The binder covered a patch of the penicillinase repressor where a helix lay beside a pair of strands and their connecting loop. The helix presented arginine, glutamine and lysine among nonpolar side chains, while the strands mixed aliphatic residues with histidine, arginine and tyrosine.

Target sequence: MKKLTKKQVEIMKIFWASEHPLAASDILKLDESMNINTIRASIQSLLKADYIEVAGIEHRGNVLARTYTSKIKIEEYIISNFAGINNKISKKSLVTQFIKNEEDEEVINELEQELKHRKEILAKKRDN

Starting antibody Fv: VH: QVQLQQWGAGLLKPSETLSLTCAVYGGSFTGYYYSWIRQPPGKGLEWIGEILNEENTNYNPSLKSRVTMSVDTSKNQFSLKVSSVTAADTAVYFCARAPLDRIPLDVWGKGTTVTVSS VL: QSVLTQPPSASGTPGQRVSISCSGSSSNIGALSVWWYQQLPGTAPKLLIFDNNQRPSGVPDRFSGSKSGTSASLAISGLRSEDEADYYCAAVDSSTLHTVFGTGTKVTVL

In silico complex, binder last:
Amino acid sequence: MKKLTKKQVEIMKIFWASEHPLAASDILKLDESMNINTIRASIQSLLKADYIEVAGIEHRGNVLARTYTSKIKIEEYIISNFAGINNKISKKSLVTQFIKNEEDEEVINELEQELKHRKEILAKKRDN
Amino acid sequence: QVQLQQWGAGLLKPSETLSLTCAVYGGSFTGYYYSWIRQPPGKGLEWIGEILNEENTNYNPSLKSRVTMSVDTSKNQFSLKVSSVTAADTAVYFCARAPLDRIPLDVWGKGTTVTVSS
Amino acid sequence: QSVLTQPPSASGTPGQRVSISCSGSSSNIGALSVWWYQQLPGTAPKLLIFDNNQRPSGVPDRFSGSKSGTSASLAISGLRSEDEADYYCAAVDSSTLHTVFGTGTKVTVL
Repeated sequence: MKKLTKKQVEIMKIFWASEHPLAASDILKLDESMNINTIRASIQSLLKADYIEVAGIEHRGNVLARTYTSKIKIEEYIISNFAGINNKISKKSLVTQFIKNEEDEEVINELEQELKHRKEILAKKRDN
Repeated sequence: QVQLQQWGAGLLKPSETLSLTCAVYGGSFTGYYYSWIRQPPGKGLEWIGEILNEENTNYNPSLKSRVTMSVDTSKNQFSLKVSSVTAADTAVYFCARAPLDRIPLDVWGKGTTVTVSS
Repeated sequence: QSVLTQPPSASGTPGQRVSISCSGSSSNIGALSVWWYQQLPGTAPKLLIFDNNQRPSGVPDRFSGSKSGTSASLAISGLRSEDEADYYCAAVDSSTLHTVFGTGTKVTVL
């Protein structure tokens, strides 16, 4: 997974926190310290890296604007960068600790189904 | 003030490849969708497509199989190729752009007349 | 690829009001705003109206736009000889995100 600059991470955090697609003007409203040229350059870089995609076209006040949405989950980015930033921490150890502390049975059941699905995928790769 | 200057071969034979280039002067190249539009003689405007980069393109379905657009950021240029031309491709070709946060094309080139012999 | 339908021509005498219709569908004009281009003879199109009824800087207020349902209209009040041009509406299809142009209207000043 490509490493993002500090500015690109700031923009991705805005996308990850949003429940709906965002236009460049929405990002500017959420962080008025940015300028529109910085936001445009970041969106262009994130589109090239395939971290975001065009979601549609919507109105923003009197402006017809492209909207964008994240293609990667924050969890996927954090896990990938966590291992790359600190080689002292094992993915197995970190994930095991989270599972041991999880008290919500619904979360545990969802994790079990994901593991089952992943095992089936890996078995299919071996047989092909 | 931003200007688009365009050039390319104006006279083609059937089956040749149309190739046009457009360059940006007086402003930033980055942060824009770049478009090509054509206008056959005495007829209306036809949208060919748009490009942000080669991974982010959107082409008119009626032309998609013959059209390729490209970007050269080191030269502040973008290009159009239309393969296997016929007389039906005779038109004035315009380049244009809009900021990626806007939709209406706000800056246009002056047009390049392309004639495909019959 | 859909197209927005305009009358092929419209005419008026100097000082009159001319209106140009633009008919689309629920997936374009019915869903998203419309914009208009003016194309003077031998030139590239120029943005005349955006967001249904907004004028860019430098466009006289005798040009106005409106939208209702799946149709839009451009009006030219106080018609002048320099308004003789081709006029195109444009929109985006909300399902394909493609730009769609109108068929064009030639305005003649009599």

All structures and binding outcomes here were computed, and none was measured. Residues were numbered sequentially along each chain, without an antibody numbering scheme. Each variant was made from, and compared with, the best design so far, called the parent sequence.

## Variant 1: Swaps in three loops

The first variant combined heavy-chain N56->W / heavy-chain P99->D / light-chain L97->Q. The asparagine had grazed target L47 and K48, the proline had rested on target R40, and the leucine had covered target G56 and I57. The swaps left the predicted hold on the target looser.

The tryptophan reached target V54 and the glutamine kept the leucine's partners, but the aspartate found no steady contact. Heavy-chain L100, D101 and R102 also lost contacts, suggesting a disturbed CDR-H3, although no single swap could be blamed.

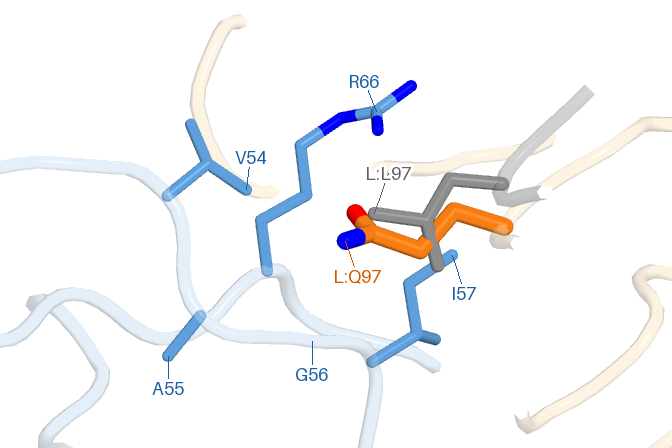
Light-chain L97->Q, with the old side chain gray, the new one orange, and target residues including G56 and I57 blue. In every panel, a dashed line is a polar contact in that particular model; the text counts only contacts that most of the models share.

## Variant 2: Glutamine in CDR-H3

Heavy-chain L100->Q replaced a leucine nestled among target R40, I43, Q44 and Y68, its backbone hydrogen-bonded to that tyrosine. The variant was expected to bind less avidly.

No reliable complex emerged. A polar amide was probably a poor match for the largely nonpolar surfaces that had surrounded the leucine.

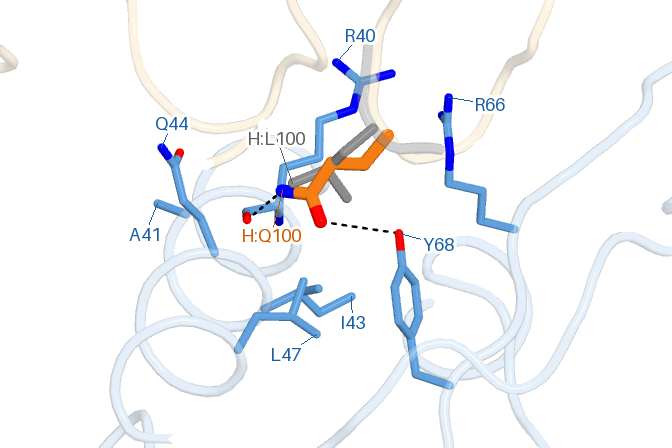
Heavy-chain L100->Q with target R40, I43, Q44 and Y68.

## Variant 3: Methionine in CDR-L3

Light-chain V92->M lengthened a side chain that had leaned on target I57. The prediction placed it below the parent sequence as a binder.

Its position on the target was uncertain, so crowding by the longer methionine was only a plausible explanation.

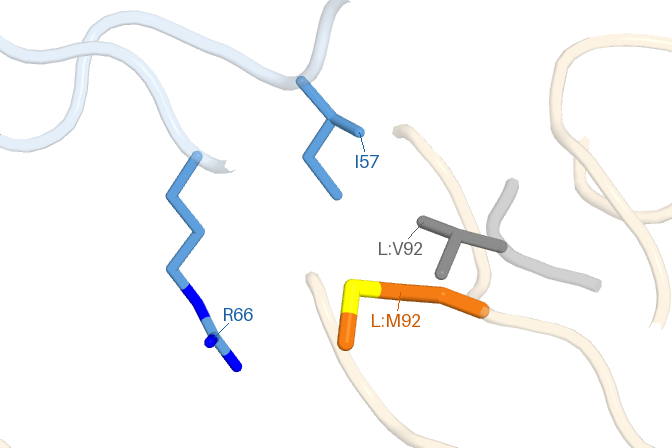
Light-chain V92->M with target I57 and R66.

## Variant 4: Tyrosine in CDR-H3

Heavy-chain L100->Y put a ring where leucine had met target R40, I43, Q44 and Y68. The computed verdict was worse binding.

Tyrosine lay against target I43, Q44 and L47, giving up R40 and Y68, and heavy-chain R102 lost its backbone hydrogen bond to target R66. The ring seemed too bulky to sit as leucine had, between helix and strand.

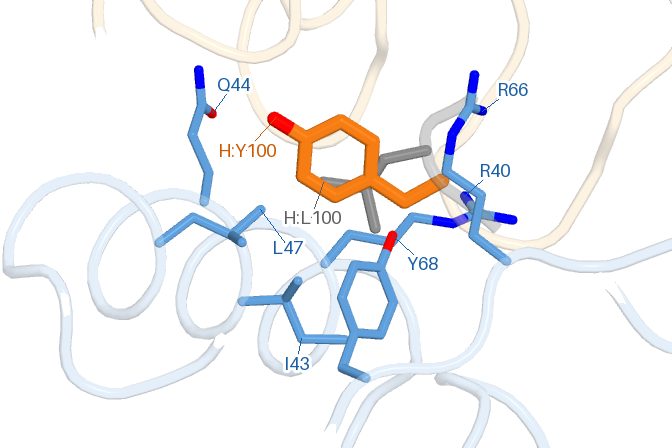
Heavy-chain L100->Y with target I43, Q44, L47 and Y68.

## Variant 5: Alanine in CDR-L1

Light-chain S33->A removed the hydroxyl from a serine that had touched target H59 and hydrogen-bonded to it through side chain and backbone. This left the modelled hold tighter, and the variant became the parent sequence.

Alanine settled against target L64, while light-chain Q54 gained a hydrogen bond to the backbone of target N62. Nonpolar packing and a shift in CDR-L2 contacts may have outweighed the loss of the histidine.

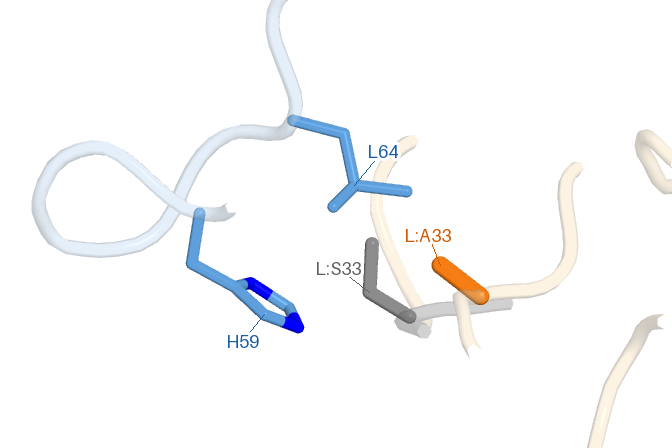
Light-chain S33->A with target H59 and L64.

## Variant 6: Aspartate in CDR-H1

Heavy-chain Y33->D exchanged a ring lying against target R66 for a negative charge. The variant was predicted to bind far less avidly.

Aspartate did form a salt bridge with that arginine, while heavy-chain L52 lost touch with target Q44. Heavy-chain E50 already paired with the same arginine, so another carboxylate may have cost more in repulsion and lost hydration than it returned.

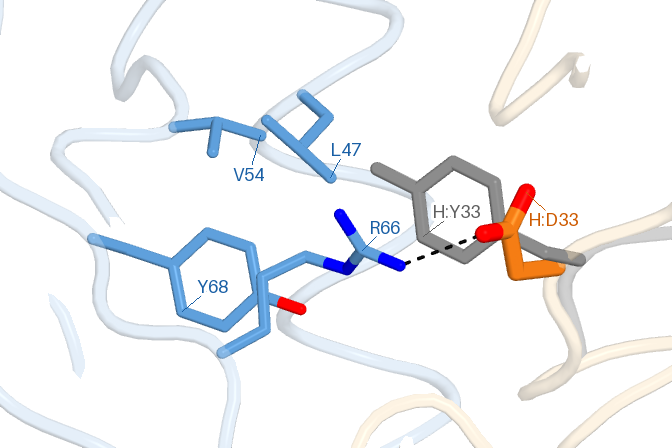
Heavy-chain Y33->D with target V54, R66 and Y68.

## Variant 7: Small residues on both chains

Next came heavy-chain G31->A / light-chain A33->S / light-chain V92->A. The glycine's backbone had hydrogen-bonded to target Q44, the alanine had touched target L64, and the valine had met target I57. The variant ranked above the parent sequence in predicted binding, and all three swaps were carried forward.

Heavy-chain A31 kept the hydrogen bond and added packing against target R40. The restored serine regained target H59, and light-chain A92 only brushed target I57. Heavy-chain L100 and D101 also gained backbone hydrogen bonds to target R66. CDR-H3 may have seated better, but the credit belonged to the set.

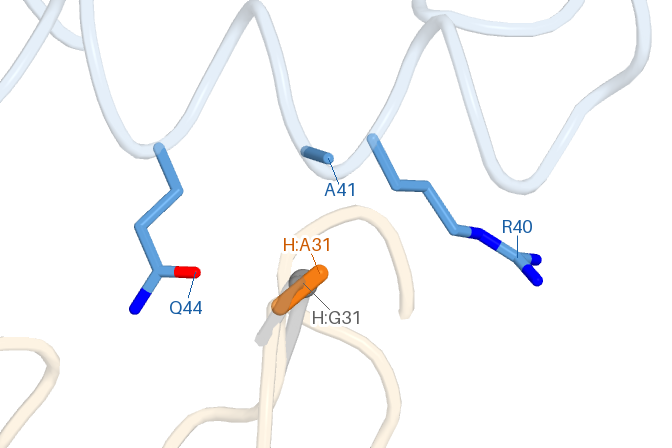
Heavy-chain G31->A with target R40, A41 and Q44.

## Variant 8: Valine in CDR-H3

Heavy-chain I103->V shortened a side chain that had contacted target I57, L64 and R66. Computed binding came out about the same, and the swap was not kept.

Valine lost the arginine but retained target I57 and L64, making a backbone-to-backbone hydrogen bond with the latter. Gains and losses apparently balanced.

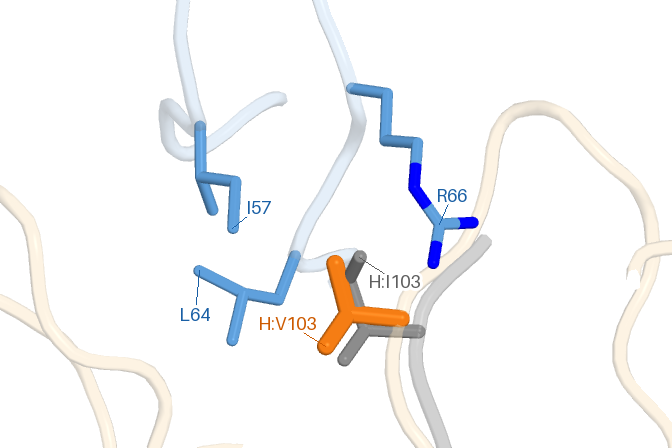
Heavy-chain I103->V with target I57, L64 and R66.

## Variant 9: Moving a charge in CDR-H3

In heavy-chain D101->W / I103->D, the outgoing aspartate had touched target A24, formed a salt bridge with target R40 and bonded to the backbone of target R66. The isoleucine had lain against target I57, L64 and R66. The pair left the predicted hold far looser.

The complex could not be modelled with confidence. Removing a salt bridge and placing a charge against nonpolar residues were both plausible causes.

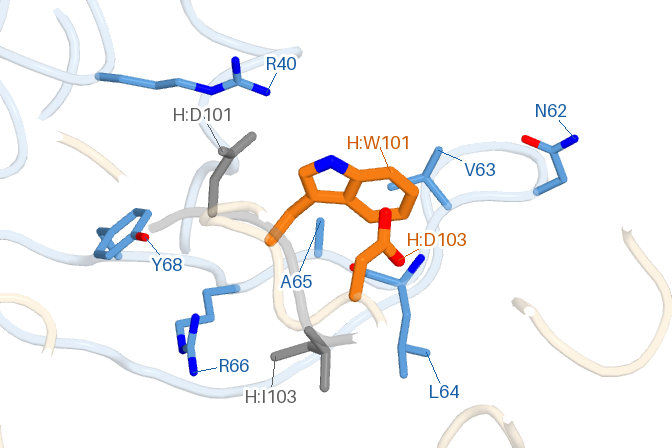
Heavy-chain D101->W / I103->D laid onto the earlier design's pose, with target R40, L64 and R66.

## Variant 10: Across the heavy-chain loops

Heavy-chain A31->Y / N56->Y / I103->M altered each heavy-chain CDR. Alanine had contacted target R40 and Q44, asparagine had hydrogen-bonded to the backbone of target L47, and isoleucine had touched target I57, L64 and R66. The variant was expected to bind much less avidly.

Heavy-chain Y31 added target A41 and methionine kept the isoleucine's partners, but heavy-chain Y56 traded target L47 for V54. Heavy-chain P99 and L100 both came away from target R40. The lost hydrogen bond or a displaced CDR-H3 may have outweighed the new contacts.

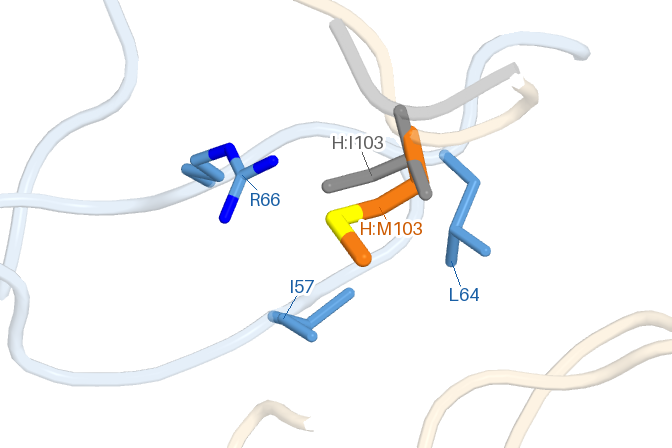
Heavy-chain I103->M with target I57, L64 and R66.

## Variant 11: Three shorter side chains

This variant carried heavy-chain A31->G / heavy-chain Y33->S / light-chain L97->T. On the target, alanine had met R40 and Q44, tyrosine R66, and leucine G56 and I57. The prediction ranked it alongside the parent sequence, which was retained.

Glycine kept only its bond to target Q44, serine scarcely reached target R66, and threonine held target I57. New backbone hydrogen bonds from heavy-chain Y32 and L52 to target Q44 may have compensated. That the ring could go here suggested that variant 6 had suffered mainly from its added charge.

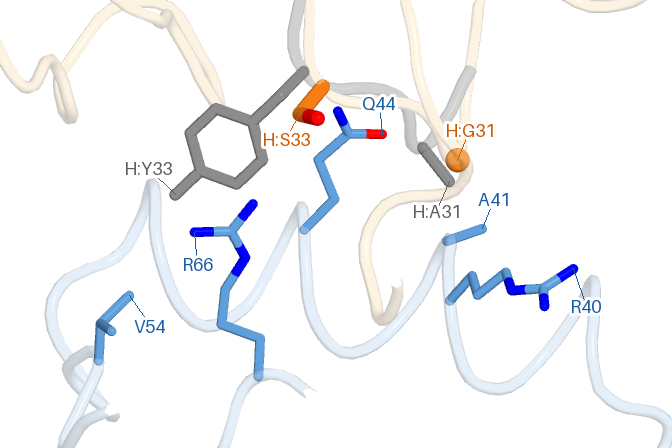
Heavy-chain A31->G / Y33->S with target R40, Q44 and R66.

## Variant 12: Glycine in CDR-L1

Light-chain S33->G removed the side chain from a residue that had rested on target H59 and bonded to it through the backbone. Modelled binding was worse.

Glycine made no lasting contact, and light-chain W35 lost target L64, although light-chain D51 picked up a hydrogen bond to target H59. Since alanine had done well here, the likely problem was lost packing or added flexibility rather than the missing hydroxyl.

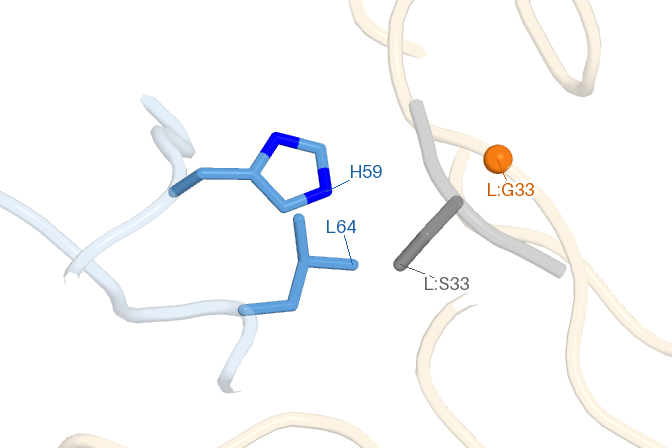
Light-chain S33->G with target H59 and L64.

## Variant 13: Valine in CDR-H2

Heavy-chain N56->V replaced an asparagine that had touched target L47 and hydrogen-bonded to its backbone. The swap left the computed hold much looser.

Valine still touched the leucine but lacked the hydrogen bond, and CDR-H3 lost some contact with target R40 and R66. The amide probably helped position the binder on the helix, as a nonpolar side chain could not.

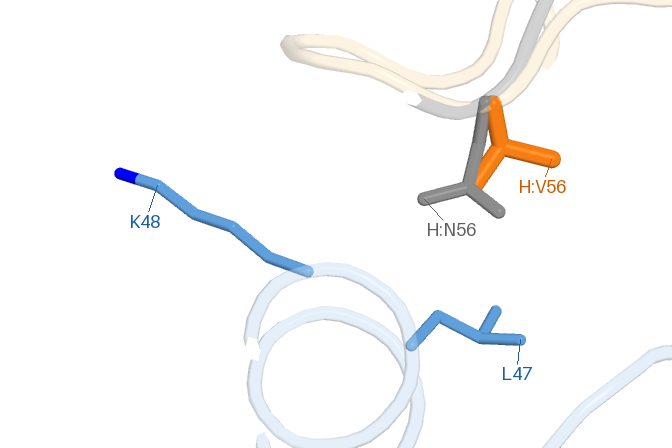
Heavy-chain N56->V with target L47 and K48.

## Variant 14: The third loop of each chain

Heavy-chain L100->Y / light-chain A92->G changed the leucine that had engaged target R40, I43, Q44, R66 and Y68, and the alanine that had grazed target I57. The variant was predicted to bind far less avidly.

No dependable binding geometry was found. Tyrosine had already been unfavorable alone, and glycine may have added unwanted flexibility to CDR-L3.

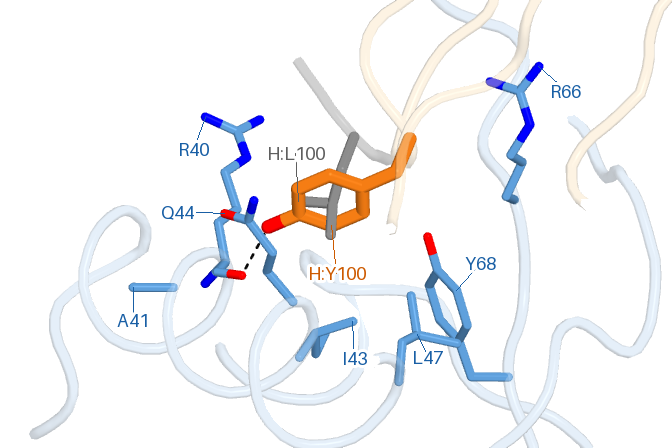
Heavy-chain L100->Y with target R40, I43, Q44 and Y68.

## Variant 15: Three leucines

The swaps were heavy-chain L52->F / heavy-chain L100->Q / light-chain L97->Y. On the target, the first leucine had covered Q44 and L47, the second had bridged the helix to R66 and Y68, and the third had covered G56 and I57. In predicted binding, the variant ranked far below the parent sequence.

Its contacts were too uncertain to read. Glutamine had fared poorly alone and probably contributed, while the effects of the rings could not be separated.

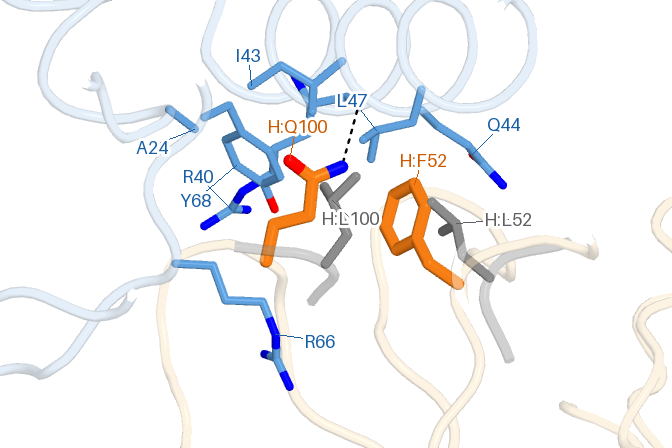
Heavy-chain L52->F / L100->Q with target R40, Q44, L47 and Y68.

## Variant 16: Branched side chains

Heavy-chain L52->I / I103->V reshaped the leucine against target Q44 and L47 and shortened the isoleucine against target I57, L64 and R66. Computed binding was better, and both swaps were kept.

Heavy-chain I52 retained the leucine's partners, and valine again touched target I57 and L64, with a backbone bond to the latter. Heavy-chain P99 left target R40 and gained a backbone bond to target R66, while heavy-chain D101 lost its own. Heavy-chain L100 added packing against target Y68. Because valine alone had been neutral, the gain probably came from heavy-chain I52 or from the pairing.

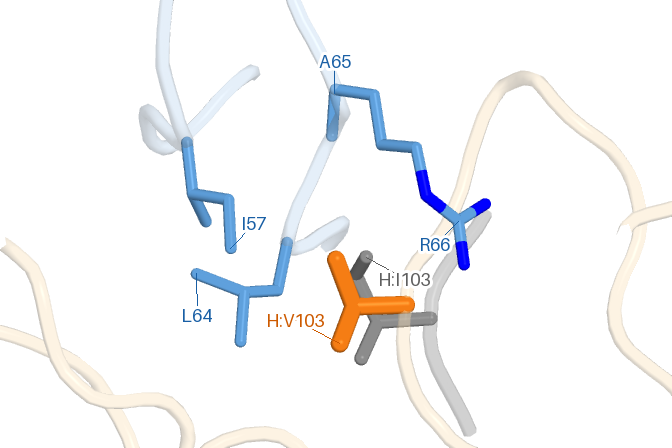
Heavy-chain I103->V with target I57, L64, A65 and R66.

## What the target wanted

Variant 16 was the best design overall, with a confidently modelled interface and far better predicted binding than the start. It carried heavy-chain G31->A / L52->I / I103->V and light-chain V92->A.

Final sequence: VH: QVQLQQWGAGLLKPSETLSLTCAVYGGSFTAYYYSWIRQPPGKGLEWIGEIINEENTNYNPSLKSRVTMSVDTSKNQFSLKVSSVTAADTAVYFCARAPLDRVPLDVWGKGTTVTVSS VL: QSVLTQPPSASGTPGQRVSISCSGSSSNIGALSVWWYQQLPGTAPKLLIFDNNQRPSGVPDRFSGSKSGTSASLAISGLRSEDEADYYCAAADSSTLHTVFGTGTKVTVL

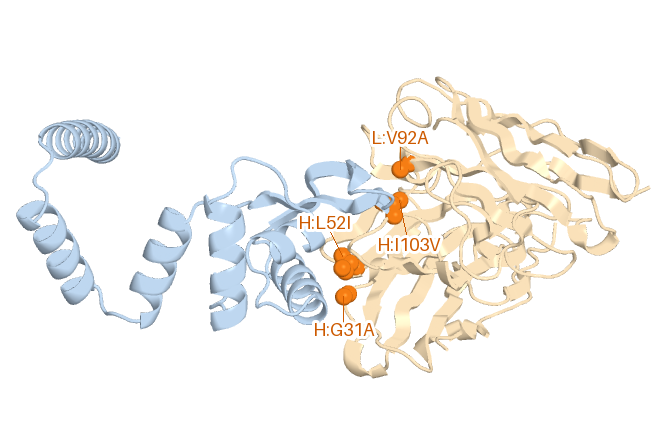
The whole final complex, with the target pale blue, the binder pale orange, and side chains that differ from the start as orange spheres.

The predictions favored an interface centered on CDR-H3, with heavy-chain L100 between helix and strand and a branched nonpolar residue at heavy-chain 103 against target I57 and L64. Around these, acidic heavy-chain D101, E50 and E55 paired with target R40, R66 and K48 respectively, though none was tested alone. Along the helix, the favored heavy-chain residues were a small one at 31, an aliphatic one at 52 and a hydrogen-bonding asparagine at 56. On the light chain, they were serine or alanine at 33 and a compact side chain at 92.

The predictions disfavored glutamine or tyrosine at heavy-chain 100, aspartate at heavy-chain 33, loss of the amide at heavy-chain 56, glycine at light-chain 33 and methionine at light-chain 92. Every variant that introduced an aromatic ring ranked lower, and the predicted gains all came from modest changes in side-chain size and shape.